Side-chain changes in a minibinder for Centromere protein X

The target was Centromere protein X from Pristionchus, or possibly one domain of it.

Target sequence: MTKTDPKLKAVLVKGLINNHRLKKGGNPVNLSQKTLALITALAEKLMKESIRRSIALCRQNGDTKVSLEHIQRVLPQIMLDFSV

Starting binder, a 75-residue minibinder: GIKYQILEFIIYQLAKQLERIEEEEPSNERLEEMQRKVEEATAERRRRRRKEEGKDEEEEEEEEEIADEILKELQ

Co-folded model of the target and the binder:
Amino acid sequence: MTKTDPKLKAVLVKGLINNHRLKKGGNPVNLSQKTLALITALAEKLMKESIRRSIALCRQNGDTKVSLEHIQRVLPQIMLDFSV
Amino acid sequence: GIKYQILEFIIYQLAKQLERIEEEEPSNERLEEMQRKVEEATAERRRRRRKEEGKDEEEEEEEEEIADEILKELQ
Repeated sequence: MTKTDPKLKAVLVKGLINNHRLKKGGNPVNLSQKTLALITALAEKLMKESIRRSIALCRQNGDTKVSLEHIQRVLPQIMLDFSV
Repeated sequence: GIKYQILEFIIYQLAKQLERIEEEEPSNERLEEMQRKVEEATAERRRRRRKEEGKDEEEEEEEEEIADEILKELQ
């Protein structure tokens, strides 16, 4: 009852991936359990880093509250950092 | 909520980077490499911020704690 690891639900992540693929006219993909778990863990790290950088940006700008605008400004830079 | 919108946005960006899933299932090794690059880029940005902006470790630790609390609320 005492485990409080911050984890995203893999089923939610899977649903979002497949919904995006359907919007682009693709088929749902059947990801292995291990692959889905790794993608979910990556999303967790990106989300945490996005929030961290948004807090720093909010403080730098003198704003009082983190907003979606802060997230949208930092996330593309984070995604470029991970691009191969 | 805003937390769901953030997650949705991240998943869409990941889907764009992983479009080759449709051609081949991404290897666990590739996904683990991406994760290592995330951590490396994060560490490099922290080092740059300390050098150029004079931020100390307490301030960075506070930011991480707040981010953890926010992410925990998505559980």

Every structure and outcome here is a computational prediction, not a laboratory measurement.

The first variant changed the binder by Q17->A and L71->I. Q17, in helix 1, lay against target M79, and L71, in helix 3, against target P6 and M47. The binder's predicted hold on the target was about the same. A17 touched target V84, while I71 met target K7, M47, K48 and I51, so new contacts may simply have replaced old ones. The starting design remained the baseline.

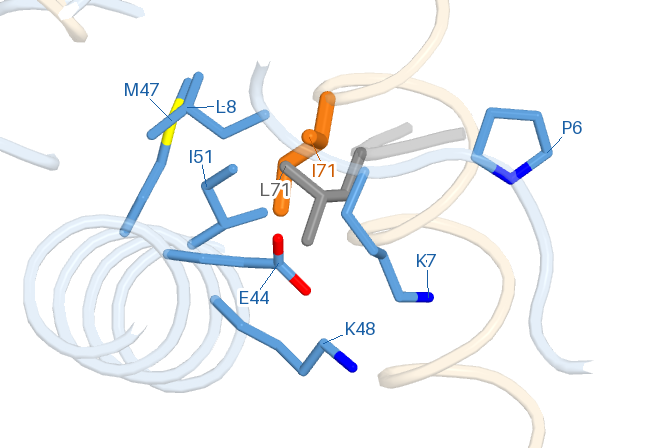
L71->I near target P6, M47, K48 and I51, with the old side chain in gray, the new one in orange and target residues in blue. Here and below, any dashes link polar atoms that lie close in one sampled model; a bond that most other predictions lack is treated as absent in the text.

E32->D and E62->M altered two acidic residues. E32, in helix 2, rested on target L38, and E62, in helix 3, formed a salt bridge with target R59. Predicted affinity turned out lower. The complex could not be modelled with confidence, leaving the new contacts unknown. Methionine cannot form a salt bridge and aspartate has less reach than glutamate, so either could have contributed. Neither was kept.

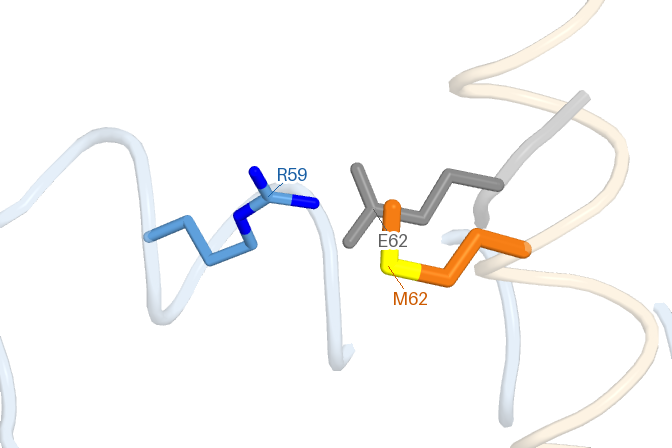
E62->M beside target R59.

K3->A and F9->M both fell in helix 1, where K3 only grazed target M47 and F9 leaned on target L75. Together they made predicted binding much stronger. A3 stayed marginal, but M9 reached target I71 and Q72 as well as L75, and binder I6 gained target I51. Flexible methionine may have fitted this surface better than a rigid ring, although alanine could also have helped by favoring the helix. Both changes entered the baseline.

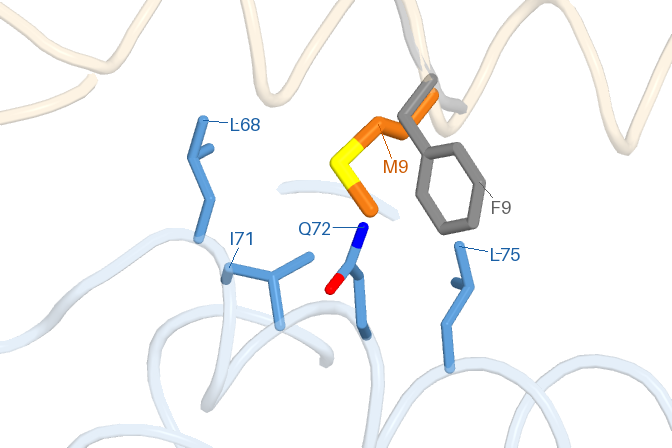
F9->M among target L68, I71, Q72 and L75.

Also in helix 1 were I2->M and I6->L. I2 touched target V66, and I6 sat against target M47, I51 and I71. The predicted outcome was a loss of binding. M2 added target S67, L68 and I71, and L6 added target S50, but binder M9 lost target I71 and Q72. The new shapes may have nudged M9 out of place, and the pair was dropped.

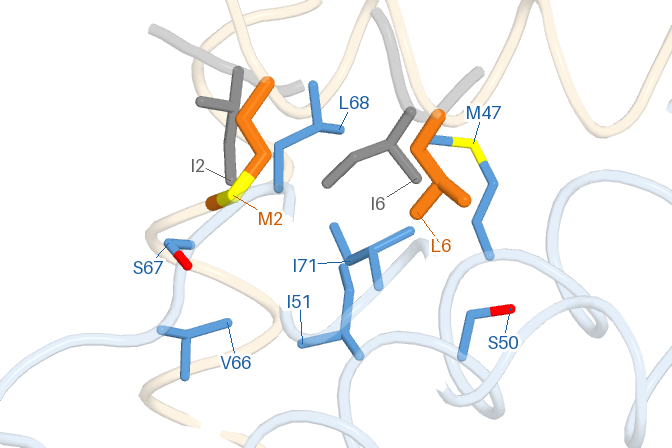
I6->L and I2->M with target M47, I51, V66 and I71.

I11->W and R45->W introduced two tryptophans. I11, in helix 1, contacted target L16 and I17, while R45, in helix 2, lay against the like-charged target R53. This variant was predicted to be a weaker binder than the baseline. W11 added target I39, and W45 removed the charge repulsion and added target A56. However, binder Y4, L7 and I10 lost target L16, L12 and A43, respectively, suggesting that the bulk unseated helix 1. The baseline stood.

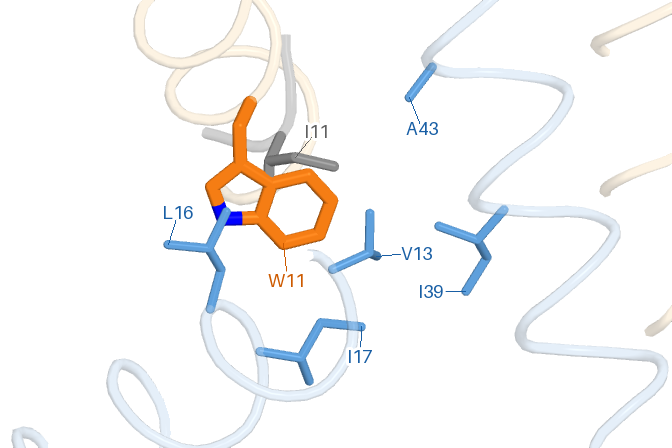
I11->W near target L16, I17 and I39.

A41->D was paired with D68->N. A41, in helix 2, only brushed target R53 and D81. D68, in helix 3, touched target P6, lay near the like-charged target D5 and formed a salt bridge with target K48. The modelled interaction was weakened. D41 paired with target R53 but sat close to the acidic target E49 and D81, and neutral N68 gave up the K48 bridge. Either the repulsion or the lost bridge could explain this, and both changes were discarded.

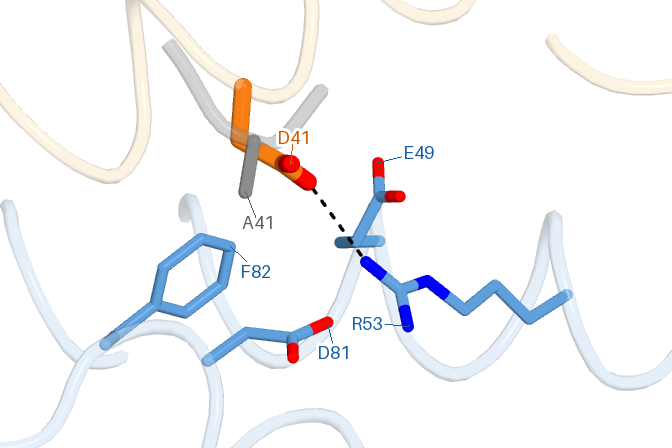
A41->D among target E49, R53, D81 and F82.

I2->M returned, now with Q35->D in helix 2. I2 touched target V66, and Q35 lay along target K45. The predicted hold on the target was essentially unchanged. M2 shifted to target S67 and L68, and D35 formed a salt bridge with K45, perhaps too exposed to be worth much. This hinted that I6->L had caused the earlier loss, unless D35 masked a cost of M2. The baseline stayed as it was.

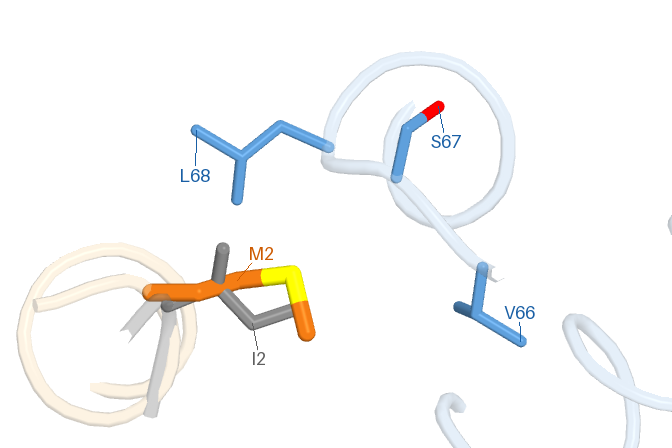
I2->M next to target V66, S67 and L68.

I10->L and N28->L placed leucine in helices 1 and 2. I10 nestled among target A43, L46, M47 and L75. N28 touched target K34 and L38 and hydrogen-bonded to target T35. Computed affinity came out lower. L10 lost A43, and L28 still touched T35 but could not make the hydrogen bond. Altered branching in a snug site and the loss of a polar partner were both plausible causes. Neither change was retained.

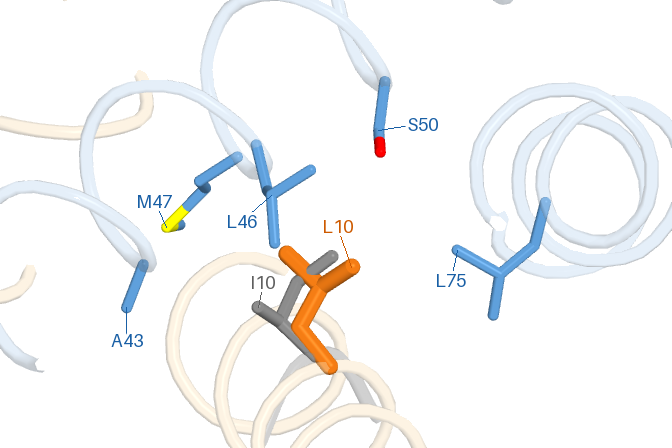
I10->L among target A43, L46, M47 and L75.

V38->W and A67->W enlarged two small residues. V38, in helix 2, met target K45, L46 and F82, and A67, in helix 3, met target I51. The pair made predicted binding weaker. W38 lost L46 while reaching target E49, I78 and D81, and W67 spread onto target E44, M47 and K48. Binder I6 meanwhile lost target M47 and I51, so the rings probably gained their contacts at the expense of the existing fit. They were not kept.

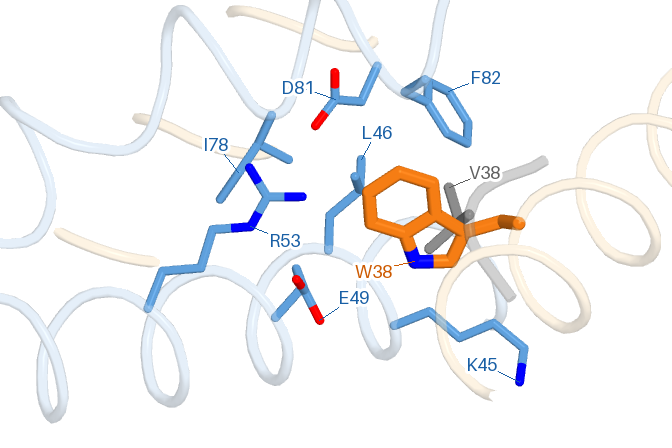
V38->W near target K45, L46, E49 and F82.

In the variant with Y12->H and L31->M, the original Y12 in helix 1 rested on target H20, and L31 in helix 2 on target L38 and I39. The computed outcome was a loss of binding. Both replacements kept those partners, though binder R30 lost target V84 and binder V38 lost target L46. The contacts offered no clear explanation, and the baseline was retained.

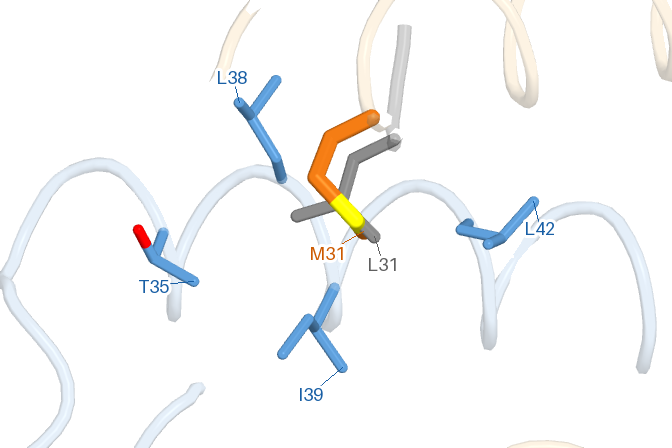
L31->M beside target L38 and I39.

R49->Y came with L74->W. R49, in helix 2, scarcely reached target A56, whereas L74, in helix 3, sat against target L12 and M47. The variant was modelled as a weaker binder than the baseline. Y49 found no stable partner. W74 kept M47, touched target K9 and hydrogen-bonded to target E44 and, through the backbone, target T4. It left L12, however, and binder L7 lost target L8 and L12. Disruption of this hydrophobic cluster was a likely cause, and the pair was dropped.

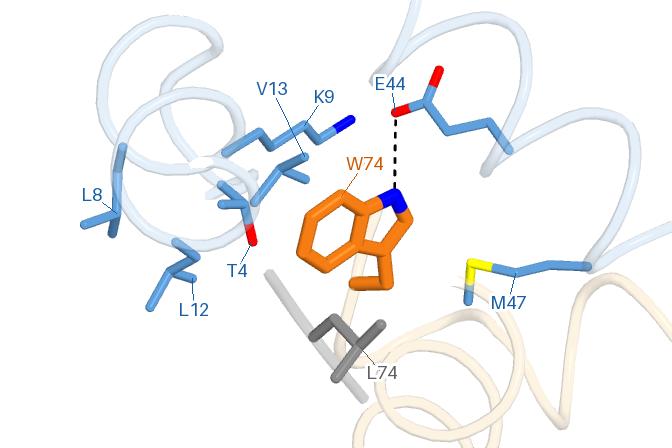
L74->W near target T4, K9, L12, E44 and M47.

Q35->I and K37->R both lay in helix 2. Q35 contacted target K45, while K37 touched target F82 and V84 and hydrogen-bonded to the backbone of target S83. The predicted interaction was strengthened. I35 kept K45 and added target L42, and R37 kept F82 and the S83 bond but lost V84. Isoleucine plausibly helped by covering the nonpolar L42, which neither glutamine nor aspartate had done, though this variant could not separate the two changes. Both joined the baseline.

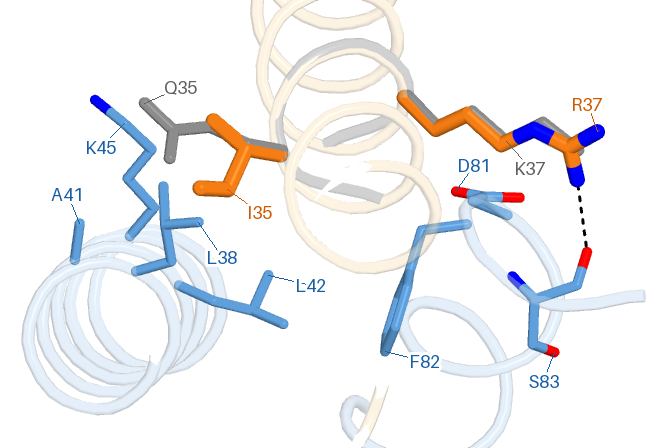
K37->R and Q35->I with target L42, K45, F82 and S83.

E64->L and L74->M changed helix 3. E64 formed salt bridges with target K48 and R52, and L74 touched target L12 and M47. The binder's modelled hold on the target was weaker. L64 lay against R52 with no charge to pair, and M74 exchanged both its partners for target L8. Either loss could have mattered, although both replacements of L74 had now given up L12 in variants that fared worse. The baseline did not change.

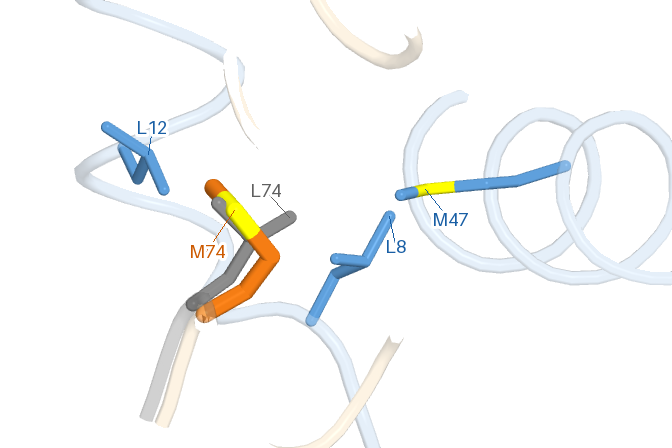
L74->M with target L8, L12 and M47.

A41->V was combined with Q75->E at the binder's C-terminus. A41 lay at the fringe of target R53 and D81, and Q75 made hydrogen bonds involving the backbone with target K7 and K9. Predicted affinity turned out about the same. V41 settled against target D81 and F82, while E75 lost both bonds and only skimmed target P6. The effects may have cancelled, or both may have been small. Neither change was adopted.

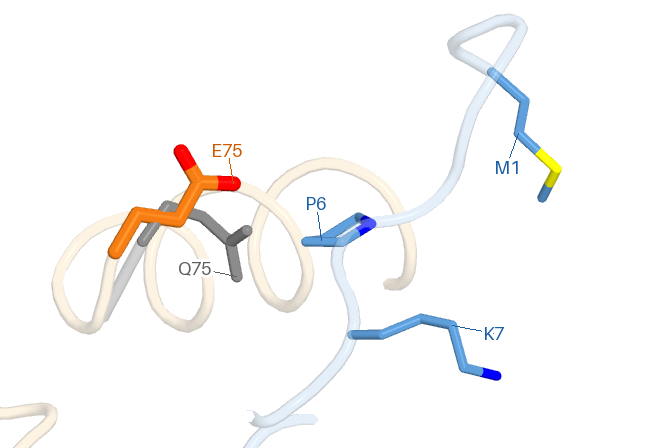
Q75->E near target P6 and K7.

R37->K restored the original lysine, alongside E64->D. R37 touched target F82 and bonded to the backbone of target S83, and E64 bridged to target K48 and R52. The pair made no real difference to predicted binding. K37 touched only target V84, and the shorter D64 kept just the R52 bridge, which may have sufficed. That arginine seemed dispensable pointed to Q35->I as the main source of the earlier gain. The baseline kept R37 and E64.

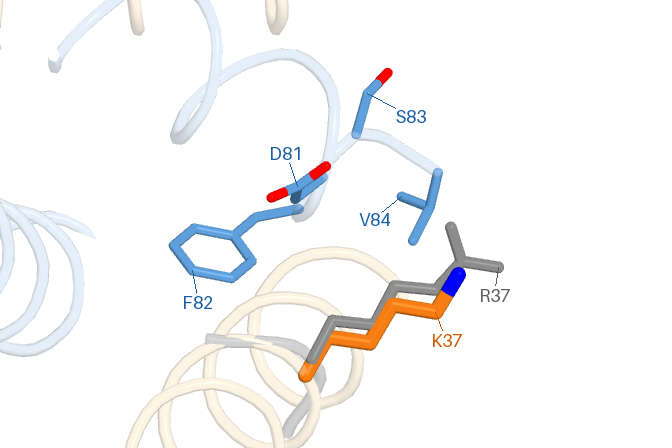
R37->K beside target F82, S83 and V84.

E24->I lay in the loop after helix 1, and R49->M in helix 2. E24 had no lasting target contact, and R49 only grazed target A56. The predicted outcome was no real change in binding. Neither new side chain engaged the target steadily, so the added hydrophobic surface probably had nothing to cover. This tolerance at position 49 also cast more suspicion on L74->W for the earlier loss. The baseline was left alone.

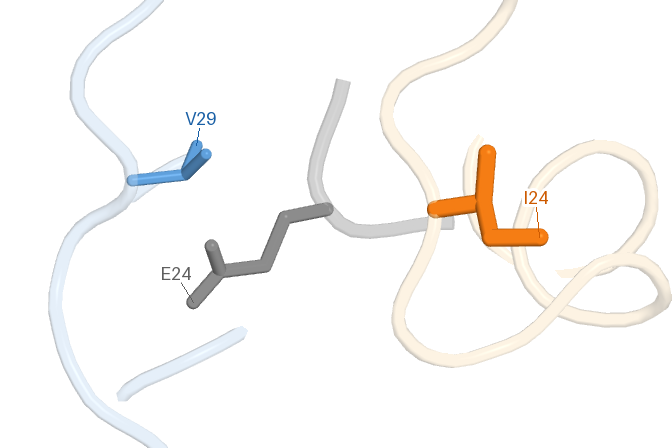
E24->I near target V29.

E32->D reappeared with L71->Y. E32 rested on target L38, and L71 lay among target P6, L8, M47 and K48. This variant was predicted to be a far weaker binder than the baseline. D32 nearly lost L38. Y71 kept the same partners, but binder D68 lost its bridge to target K48 and binder L74 lost target L12. The ring may have crowded a site that had accepted isoleucine. Yet both variants containing E32->D fared worse, so the cause remained unresolved, and neither change was kept.

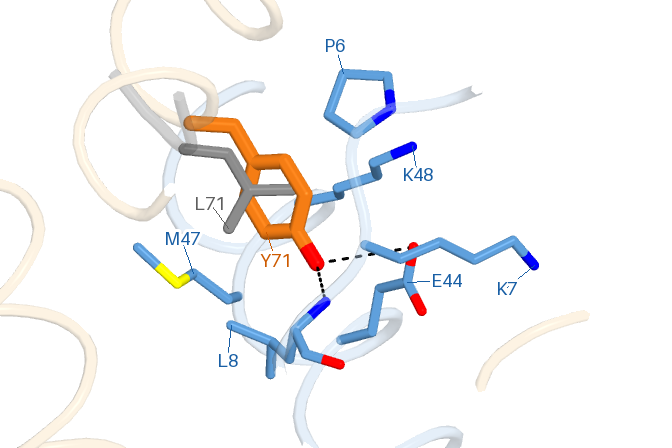
L71->Y among target P6, L8, M47 and K48.

The best design overall carried K3->A, F9->M, Q35->I and K37->R. It was predicted to bind far better than the starting design, and its interface was modelled with confidence.

Final binder sequence: GIAYQILEMIIYQLAKQLERIEEEEPSNERLEEMIRRVEEATAERRRRRRKEEGKDEEEEEEEEEIADEILKELQ

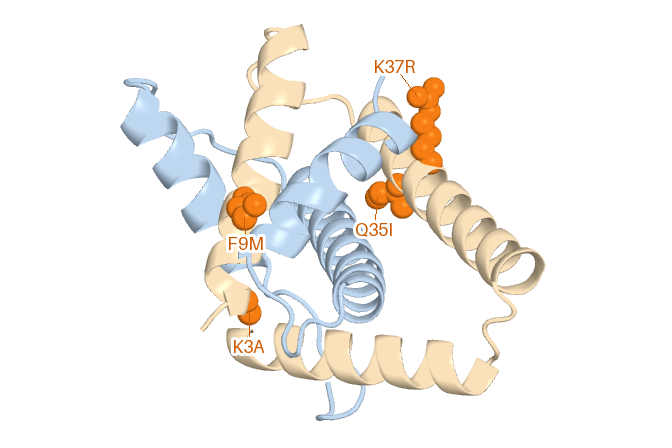
The whole final complex, with the target in pale blue, the binder in pale orange and side chains that differ from the start as orange spheres.

For this target, the predictions favored a core of medium-sized nonpolar side chains. Binder I6, L7, I10, I11 and L14 covered the surface around target L12, L16, A43, L46 and M47, with binder L71 and L74 adjoining them at M47. Binder L31 and V38 extended the interface over target L38, I39, L46 and F82. The likeliest sources of gain were methionine at binder position 9, facing target I71, Q72 and L75, and isoleucine at position 35, facing target L42 and K45.

Around that core, the predictions favored keeping binder N28 for its hydrogen bond to target T35, E32 against target L38, and acidic residues at binder positions 62, 64 and 68 opposite target R59, R52 and K48. Binder position 37 accepted lysine or arginine. The predictions argued against large aromatics at binder positions 11, 38, 67, 71 and 74, an acid at position 41, and even modest reshaping at positions 6, 10 and 74. Because the changes came in pairs, these preferences remain inferences, but extra contacts repeatedly failed to improve predicted binding when they came with the loss of established hydrophobic packing.